# A Nanobody Interface on an Mrr-like N-terminal Domain

The target is the bacterial restriction system protein Mrr-like N-terminal domain-containing protein; the binder is a nanobody. Every structure and every outcome below is computed, reflecting how good an interface is predicted to be, and no experiment stands behind any of them. Residues are numbered sequentially along each chain.

Target sequence: MKTKRALTDWVLEALKALGGTGMPEQVGKYIWEHHQAELESSDSLFYTWQYDIRWAVKKLRDAGKIAPGEQNRTGKPWVLVQPGRTRR

Starting binder, the first incumbent: DVQLVESGGGSVQAGGSLRLSCAASGRISGSNVLAWFRQAPGKEREFVVAINRSRSKTSYADSVKGRFTISVDNAKDTVYLQMNSLKPEDTAVYYCAAYPLGGDDFLRSFYWGLGTQVTVSS

Predicted starting complex, target first:
Amino acid sequence: MKTKRALTDWVLEALKALGGTGMPEQVGKYIWEHHQAELESSDSLFYTWQYDIRWAVKKLRDAGKIAPGEQNRTGKPWVLVQPGRTRR
Amino acid sequence: DVQLVESGGGSVQAGGSLRLSCAASGRISGSNVLAWFRQAPGKEREFVVAINRSRSKTSYADSVKGRFTISVDNAKDTVYLQMNSLKPEDTAVYYCAAYPLGGDDFLRSFYWGLGTQVTVSS
């Protein structure tokens, strides 16, 4: 669990904890606060995770877990796609 | 605000050497990490090497270990990448980066240079 694949799990975890929507900075803060030890025990991921988080978001978006149309631009939140409990 | 400007790129034959420089034109005292990334045509940008200035520790990508060496001249706010035994697969645009490992400004304090082209011919 010390490769950039772990970031996909951690981004989902962070967004759920943030109520389904979070700014990239909030997600990054969450990951550091909750997974710092795992990052510190990694080799390259310790240095790259802040860059690699964008790759993780892209993978989640491609998998339909993060809403489309969100960009890796400053000021844009990442939005978790809610599995359909409510279809009216 | 920090501006990073890379230089030293160029064309070289396989087995050759190049030395890249990255000059910072601002205060980098809040950036614990100085790093090099690279991007080959049609590929995602990838990590090459980083140095943690506060711990005097380095981490190299396996593909460059033993061939590339990062160093820092803190008096000049300049980071260097000595690239030896170059291979055609090292052909890429090389980007300098400066960022903190922790603290208040995750993601917003990740600064990139404009890049310098390295081409290694067979």
């Amino acid at each position: 669990m010390k490769t950039k694949r772990a970031l996909t799990d951690w981004v989902l975890e962070a967004l759920k904890a943030l109520g389904g929507t979070g700014m990239p900075e909030q997600v990054g803060k969450y990951i550091w606060e909750h997974h710092q030890a795992e990052l510190e025990s990694s080799d390259s991921l310790f240095y790259t995770w802040q860059y690699d988080i964008r790759w993780a978001v892209k993978k989640l978006r491609d998998a339909g877990k993060i809403a489309p149309g969100e960009q890796n631009r400053t000021g844009k939140p990442w939005v978790l796609v809610q599995p359909g409990r409510t279809r009216r | 605000d920090v501006q990073l400007v890379e230089s030293g790129g160029g064309s070289v034959q396989a087995g050759g050497s190049l030395r890249l420089s990255c000059a910072a034109s601002g205060r980098i005292s809040g950036s614990n990490v100085l790093a090099w990334f690279r991007q080959a045509p049609g590929k995602e940008r990838e990590f090459v090497v980083a140095i943690n200035r506060s711990r005097s520790k380095t981490s190299y990508a396996d593909s460059v270990k033993g061939r590339f060496t990062i160093s820092v001249d803190n008096a000049k706010d300049t980071v260097y990448l000595q690239m030896n035994s170059l291979k055609p697969e090292d052909t890429a645009v090389y980007y300098c980066a400066a960022y903190p490992l922790g603290g208040d400004d995750f993601l917003r304090s990740f600064y990139w240079g404009l890049g310098t082209q390295v081409t290694v011919s067979s």

## CDR2 and CDR3 around Asp43 and Tyr47

The first candidate carries glutamate in place of Ser59 and lysine in place of Phe110. If the binder undergoes these two edits, its complex with the target is predicted to form less readily, and the incumbent stands. In the incumbent, Ser59 in CDR2 hydrogen-bonds to the target's Asp43 and lies against its Tyr47, while Phe110 in CDR3 rests on Tyr51. The candidate's own pose is too uncertain to read contacts from. A plausible reason is that glutamate brings a larger, negatively charged side chain to a spot beside acidic Asp43.

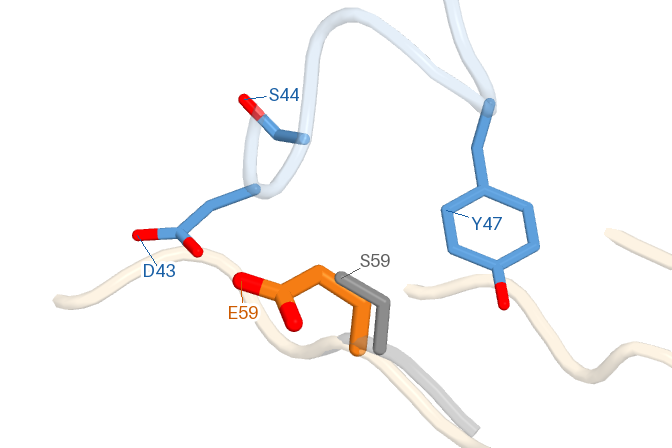
Close-up of glutamate in place of Ser59, near target residues Asp43, Ser44 and Tyr47, with the old side chain gray, the new one orange and the target's residues blue. These views use one predicted model apiece and draw its polar contacts as dashes; the text follows the consensus of the predictions, so the two can differ.

The next candidate combines asparagine in place of Ser59, threonine in place of Tyr99 and methionine in place of Phe106. As a result of these edits, predicted affinity decreases by a large margin, so the starting design remains the incumbent. There, the side chain of Tyr99 hydrogen-bonds to the backbone of the target's Tyr47, and Phe106 covers Gly28, Trp49 and Gln50. No reliable pose shows what replaces these contacts. Threonine is probably too short to stand in for tyrosine, but the three edits cannot be weighed separately.

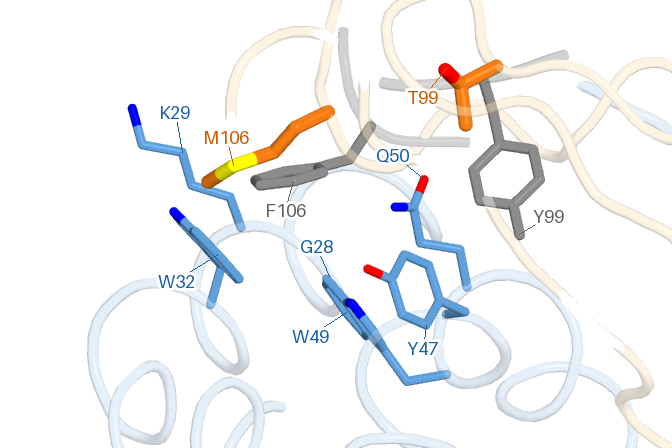
Close-up of methionine in place of Phe106 and threonine in place of Tyr99, with target residues Gly28, Lys29, Trp32, Tyr47, Trp49 and Gln50.

A third candidate has glycine in place of Asn52 and threonine in place of Phe106. Predicted affinity class for the pair: essentially unaltered, and the incumbent is kept. Asn52 gives up its side-chain packing on the target's Tyr47, but Gly52 forms a backbone hydrogen bond to that residue. Thr106 still touches Gly28, Trp49 and Gln50. Binder Lys57 and Leu101 also gain hydrogen bonds, which may offset the loss of side-chain bulk.

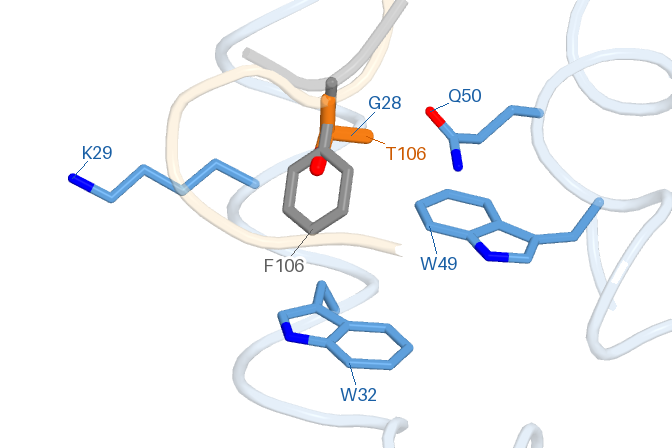
Close-up of threonine in place of Phe106, with target residues Gly28, Lys29, Trp32, Trp49 and Gln50.

In the following candidate, valine stands in place of Ala50 and arginine in place of Ser59. Against the target, this variant is predicted to perform worse than the incumbent, which is retained. Ala50 and Ser59 both contact the target's Tyr47 in the incumbent, and Ser59 also bonds to Asp43. The variant's pose is unresolved. Arginine's charge is opposite to that of Asp43, so charge alone does not account for the result; the added size of both side chains may.

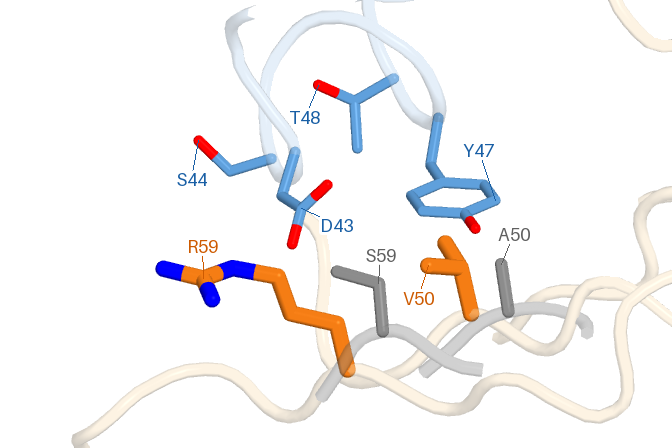
Close-up of arginine in place of Ser59 and valine in place of Ala50, with target residues Asp43, Ser44, Tyr47 and Thr48.

## The CDR3 loop

Here the edits are serine in place of Leu101, isoleucine in place of Gly102 and glycine in place of Leu107. Together they are predicted to lower this binder's affinity, and the incumbent is unchanged. Leu101 sits on the target's Phe46 and Tyr47; Gly102 and Leu107 make only marginal contacts, with Trp32 and with Pro24 and Gln50. The new contacts cannot be read with confidence. Swapping a greasy leucine for small, polar serine probably weakens the hold on the two aromatics.

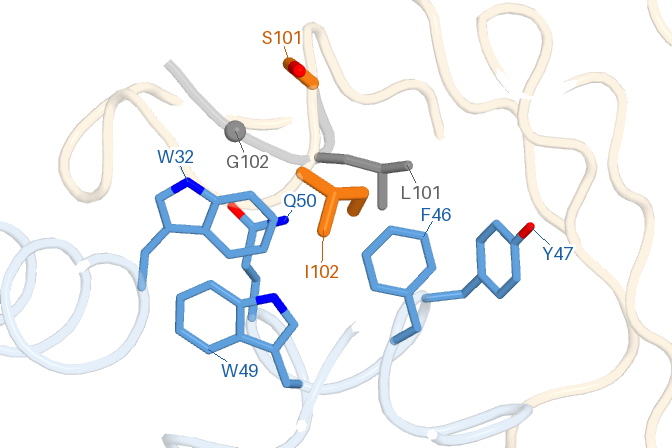
Close-up of isoleucine in place of Gly102 and serine in place of Leu101, laid onto the earlier design's pose, with target residues Trp32, Phe46, Tyr47, Trp49 and Gln50.

The next candidate replaces two aromatics, with leucine in place of Tyr99 and leucine in place of Phe110. Introduce these edits and what you get is a predicted decline in binding; the incumbent carries on. Leucine cannot supply the side-chain hydrogen bond that Tyr99 makes to the backbone of the target's Tyr47, and it removes the aromatic ring that Phe110 lays on Tyr51. Those losses are the likely cause, although the candidate's pose is not trustworthy.

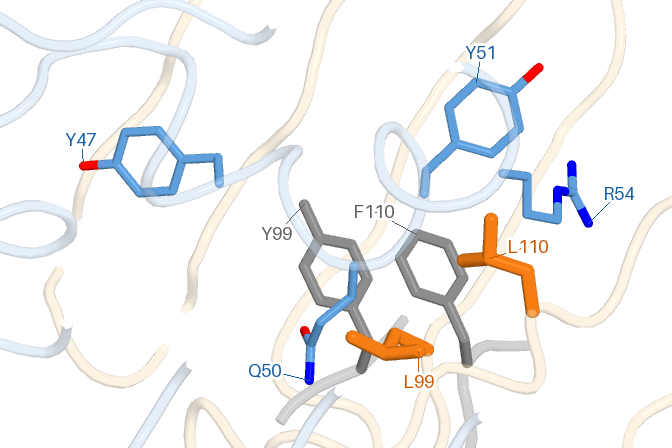
Close-up of leucine in place of Tyr99 and of Phe110, with target residues Tyr47, Gln50, Tyr51 and Arg54.

Another candidate has arginine in place of Lys57, methionine in place of Tyr99 and leucine in place of Phe110. If the binder undergoes this set of edits, its complex is predicted to form less readily, and the incumbent holds its place. Lys57 makes only a faint contact with the target's Tyr47. Methionine, like leucine, lacks the hydroxyl of Tyr99, a probable handicap. Without a dependable pose, the contribution of Arg57 stays open.

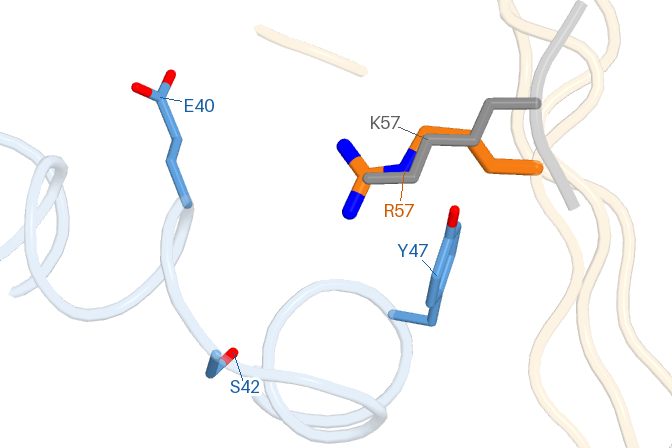
Close-up of arginine in place of Lys57, with target residues Glu40, Ser42 and Tyr47.

This candidate carries aspartate in place of Tyr99, methionine in place of Leu101 and leucine in place of Phe110. As a result, predicted affinity decreases greatly, leaving the incumbent untouched. All three original side chains contact the target: Tyr99 at Tyr47, Leu101 at Phe46 and Tyr47, and Phe110 at Tyr51. The replacement contacts are unresolved. Aspartate puts a charge where an aromatic ring was, which probably suits this surface poorly, but its share of the drop is unknown.

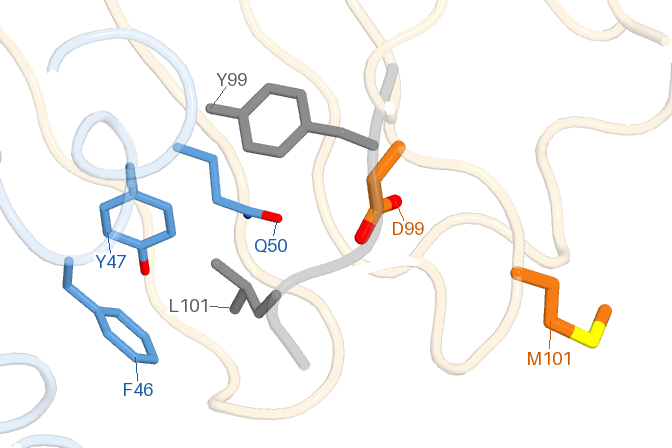
Close-up of methionine in place of Leu101 and aspartate in place of Tyr99, laid onto the earlier design's pose, with target residues Phe46, Tyr47 and Gln50.

## CDR2 beside Phe46 and Tyr47

Now arginine again takes the place of Lys57, with isoleucine in place of Leu101 and asparagine in place of Asp105. Predicted affinity class for these edits: improved, and all three pass into a new incumbent. Arg57 hydrogen-bonds through its side chain to the backbone of the target's Glu40 and Ser42, and packs on Phe46 and Tyr47. Ile101 keeps the contacts of Leu101, and position 105 has no steady contact before or after. The larger, hydrogen-bonding arginine is the likeliest source of the gain, though it is not isolated.

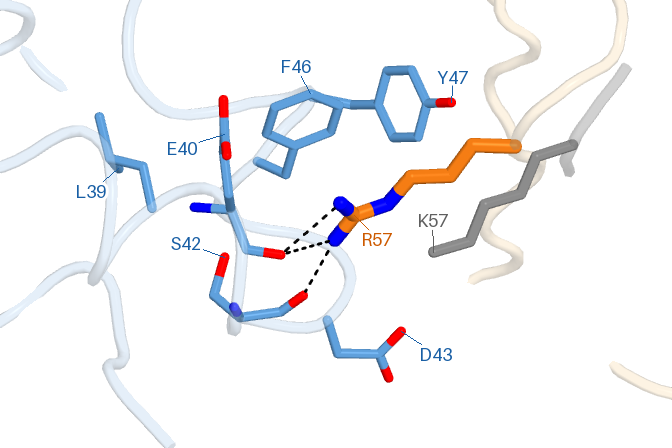
Close-up of arginine in place of Lys57, with target residues Leu39, Glu40, Ser42, Asp43, Phe46 and Tyr47.

The next candidate has arginine in place of Gly30 and leucine in place of Asn52. Against the target, it is predicted to perform better than the incumbent, and takes over with both edits. Asn52 contributes a backbone hydrogen bond to the target's Tyr47; Leu52 instead packs on Phe46 and Tyr47. Nonpolar leucine plausibly suits those aromatic neighbours better than polar asparagine. Arg30 makes no steady contact, so its role is unclear.

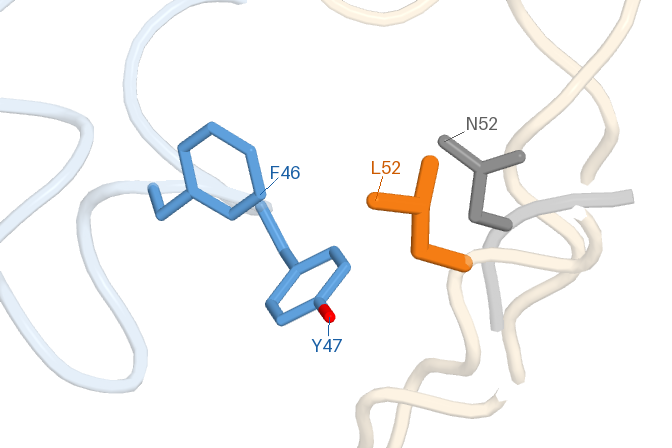
Close-up of leucine in place of Asn52, with target residues Phe46 and Tyr47.

Two incumbent side chains change next: glutamate in place of Arg57 and tyrosine in place of Phe106. This pair is predicted to lower affinity, and the incumbent survives. Glu57 loses the hydrogen bonds to the target's Glu40 and Ser42 and barely reaches Tyr47, while Tyr106 no longer touches Pro24 or Ile53. Contacts from Leu52 and Ser59 thin out as well. An acidic side chain near acidic Glu40 is a likely liability.

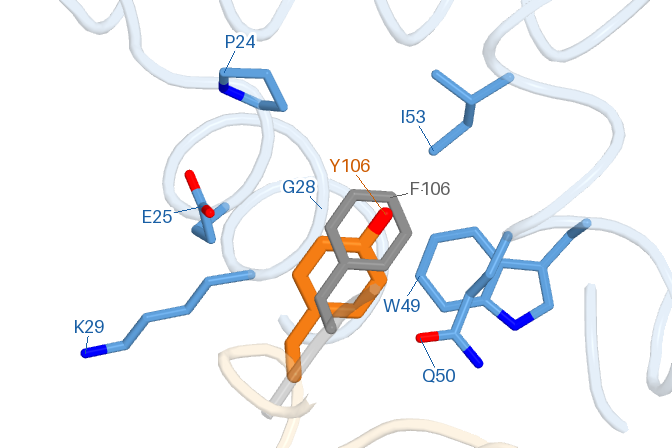
Close-up of tyrosine in place of Phe106, with target residues Pro24, Glu25, Gly28, Lys29, Trp49, Gln50 and Ile53.

## CDR1 and its neighbours at the Tyr47 contact

This candidate has tyrosine in place of Val33, glutamine in place of Pro100 and valine in place of Gly102. Introduce them and what you get is a large predicted decline in binding; the incumbent remains. Tyr33 covers the target's Phe46 as well as Tyr47, Val102 packs on Trp32, and position 100 keeps its backbone hydrogen bond to Gln50. Yet Leu52 loses both Phe46 and Tyr47, perhaps crowded out by the larger Tyr33. Binder Asp62 also comes close to like-charged Asp43.

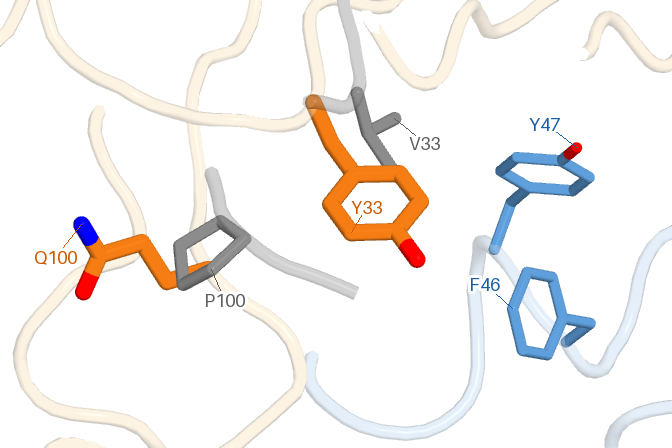
Close-up of tyrosine in place of Val33 and glutamine in place of Pro100, with target residues Phe46 and Tyr47.

Another candidate puts tryptophan in place of Val33, isoleucine in place of Ser59 and histidine in place of Phe110. If the binder undergoes these edits, its complex is predicted to form far less readily, so the incumbent stays. Ser59 hydrogen-bonds to the target's Asp43 and to the backbone of Ser44, and isoleucine's side chain can do neither. Tryptophan also adds considerable bulk beside Tyr47. The pose is too doubtful to apportion the loss.

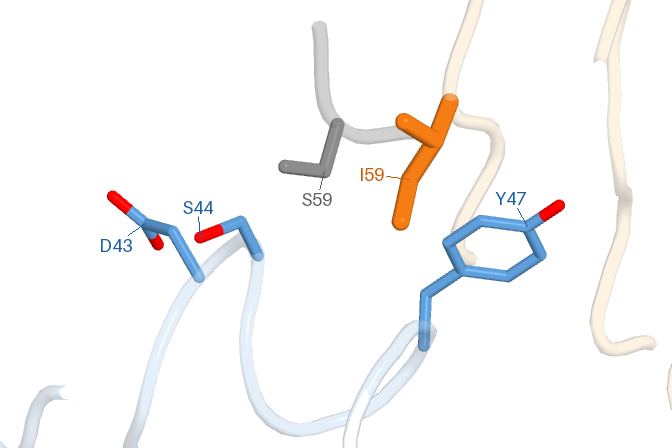
Close-up of isoleucine in place of Ser59, with target residues Asp43, Ser44 and Tyr47.

Valine in place of Arg57, alanine in place of Ile101 and leucine in place of Gly102 make up the next candidate. As a result of these edits, predicted affinity decreases, and the incumbent is kept. Val57 loses the hydrogen bonds to the target's Glu40 and Ser42, and Leu52 lets go of Phe46 and Tyr47. Leu102 gains Trp32, and binder Leu107 gains Gln50 and Ile53. These additions evidently do not compensate, probably because valine is too short and nonpolar to replace arginine.

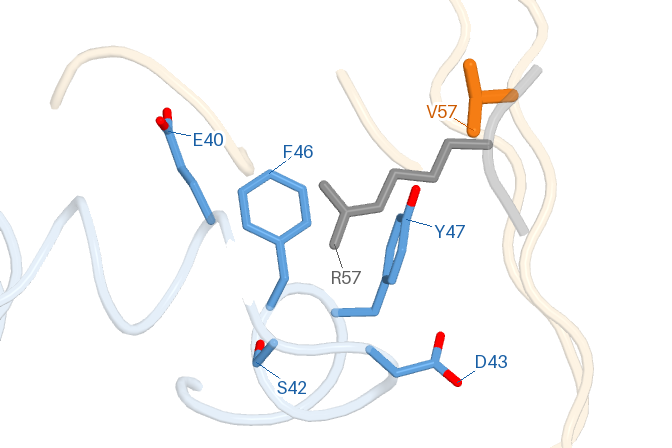
Close-up of valine in place of Arg57, with target residues Glu40, Ser42, Asp43, Phe46 and Tyr47.

The edits are now methionine in place of Ala50, histidine in place of Ser59 and histidine in place of Gly103. Predicted affinity class: severely compromised, with no change of incumbent. His59 packs on the target's Asp43 and Ser44 but loses the hydrogen bonds of Ser59. His103 gains Lys29 and Trp32. Meanwhile Val33 and Phe47 both lose Tyr47, possibly displaced by the larger side chains.

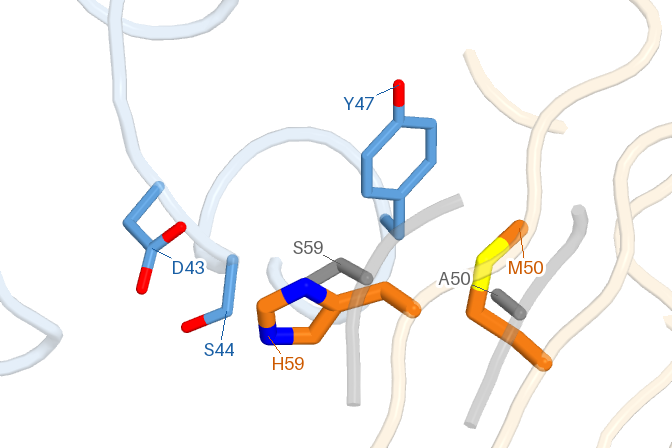
Close-up of histidine in place of Ser59 and methionine in place of Ala50, with target residues Asp43, Ser44 and Tyr47.

Here alanine stands in place of Val33 and aspartate in place of Ser56. Against the target, this variant is predicted to perform better than the incumbent, and both edits are carried forward. Ala33 still packs on the target's Tyr47, Leu52 adds a backbone hydrogen bond to that residue, and Ile101 reaches Trp32. The smaller alanine may leave its neighbours more room. Asp56 has no steady contact, so the structure does not explain what it adds.

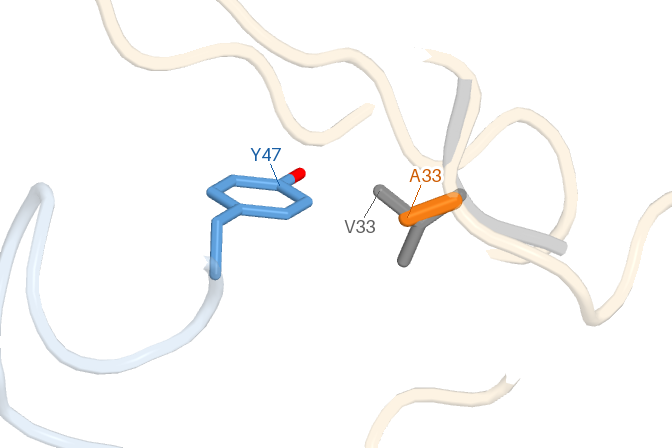
Close-up of alanine in place of Val33, with target residue Tyr47.

The next candidate has isoleucine in place of Ala33, methionine in place of Leu52 and leucine in place of Phe106. Together they are predicted to lower affinity, and the incumbent is retained. Met52 loses the target's Tyr47, and Ser59 loses its contacts with Asp43 and Ser44. Leu106 gives up Glu25 and Gly28 but gains Trp78. Bulkier isoleucine at position 33 may disturb this packing, though the edits are not separable.

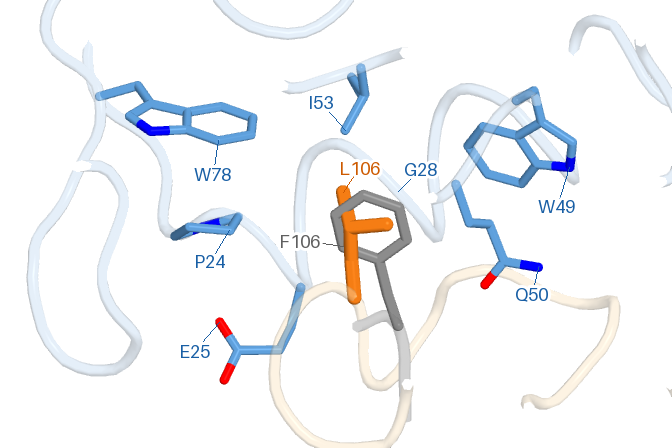
Close-up of leucine in place of Phe106, with target residues Pro24, Glu25, Gly28, Trp49, Gln50, Ile53 and Trp78.

The overall best is therefore the incumbent that gained Ala33 and Asp56. It also carries Arg30, Leu52, Arg57, Ile101 and Asn105, and is predicted to bind far better than the start, with moderate confidence in its interface.

Final binder: DVQLVESGGGSVQAGGSLRLSCAASGRISRSNALAWFRQAPGKEREFVVAILRSRDRTSYADSVKGRFTISVDNAKDTVYLQMNSLKPEDTAVYYCAAYPIGGDNFLRSFYWGLGTQVTVSS

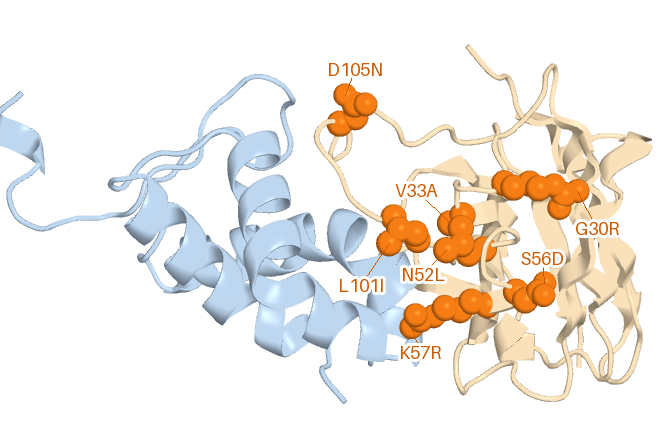
The whole final complex, with the target pale blue, the binder pale orange and the side chains that differ from the start shown as orange spheres.

## What this target wants from a binder

The predictions favor a compact, mostly nonpolar surface around the target's Phe46 and Tyr47. Position 52 is best served by leucine, position 101 by isoleucine, and position 33 by something small: alanine appears in an improved candidate, whereas tyrosine, tryptophan and isoleucine all appear in weaker ones. Ala50 is also best left small, although valine and methionine were tried there only alongside changes to Ser59.

Around this core, polar contacts matter. Arginine at position 57 reaches Glu40 and Ser42; glutamate and valine lose that reach. Ser59 serves Asp43 and Ser44, and every replacement, whether acidic, basic, neutral or nonpolar, accompanies a predicted loss. Tyr99 is worth keeping for its hydrogen bond to the backbone of Tyr47.

Phenylalanine is the safer choice at positions 106 and 110. Threonine at 106 is tolerated in one pairing, but methionine, tyrosine and leucine all occur in weaker candidates, as do lysine, leucine and histidine at 110. Gly102 is also better left alone: larger side chains there can gain Trp32 without any predicted benefit overall.

Most of these edits were made in combination, so each preference is a leaning rather than a proven rule. The broader lesson is that a new contact helps little if it costs the ones around Tyr47.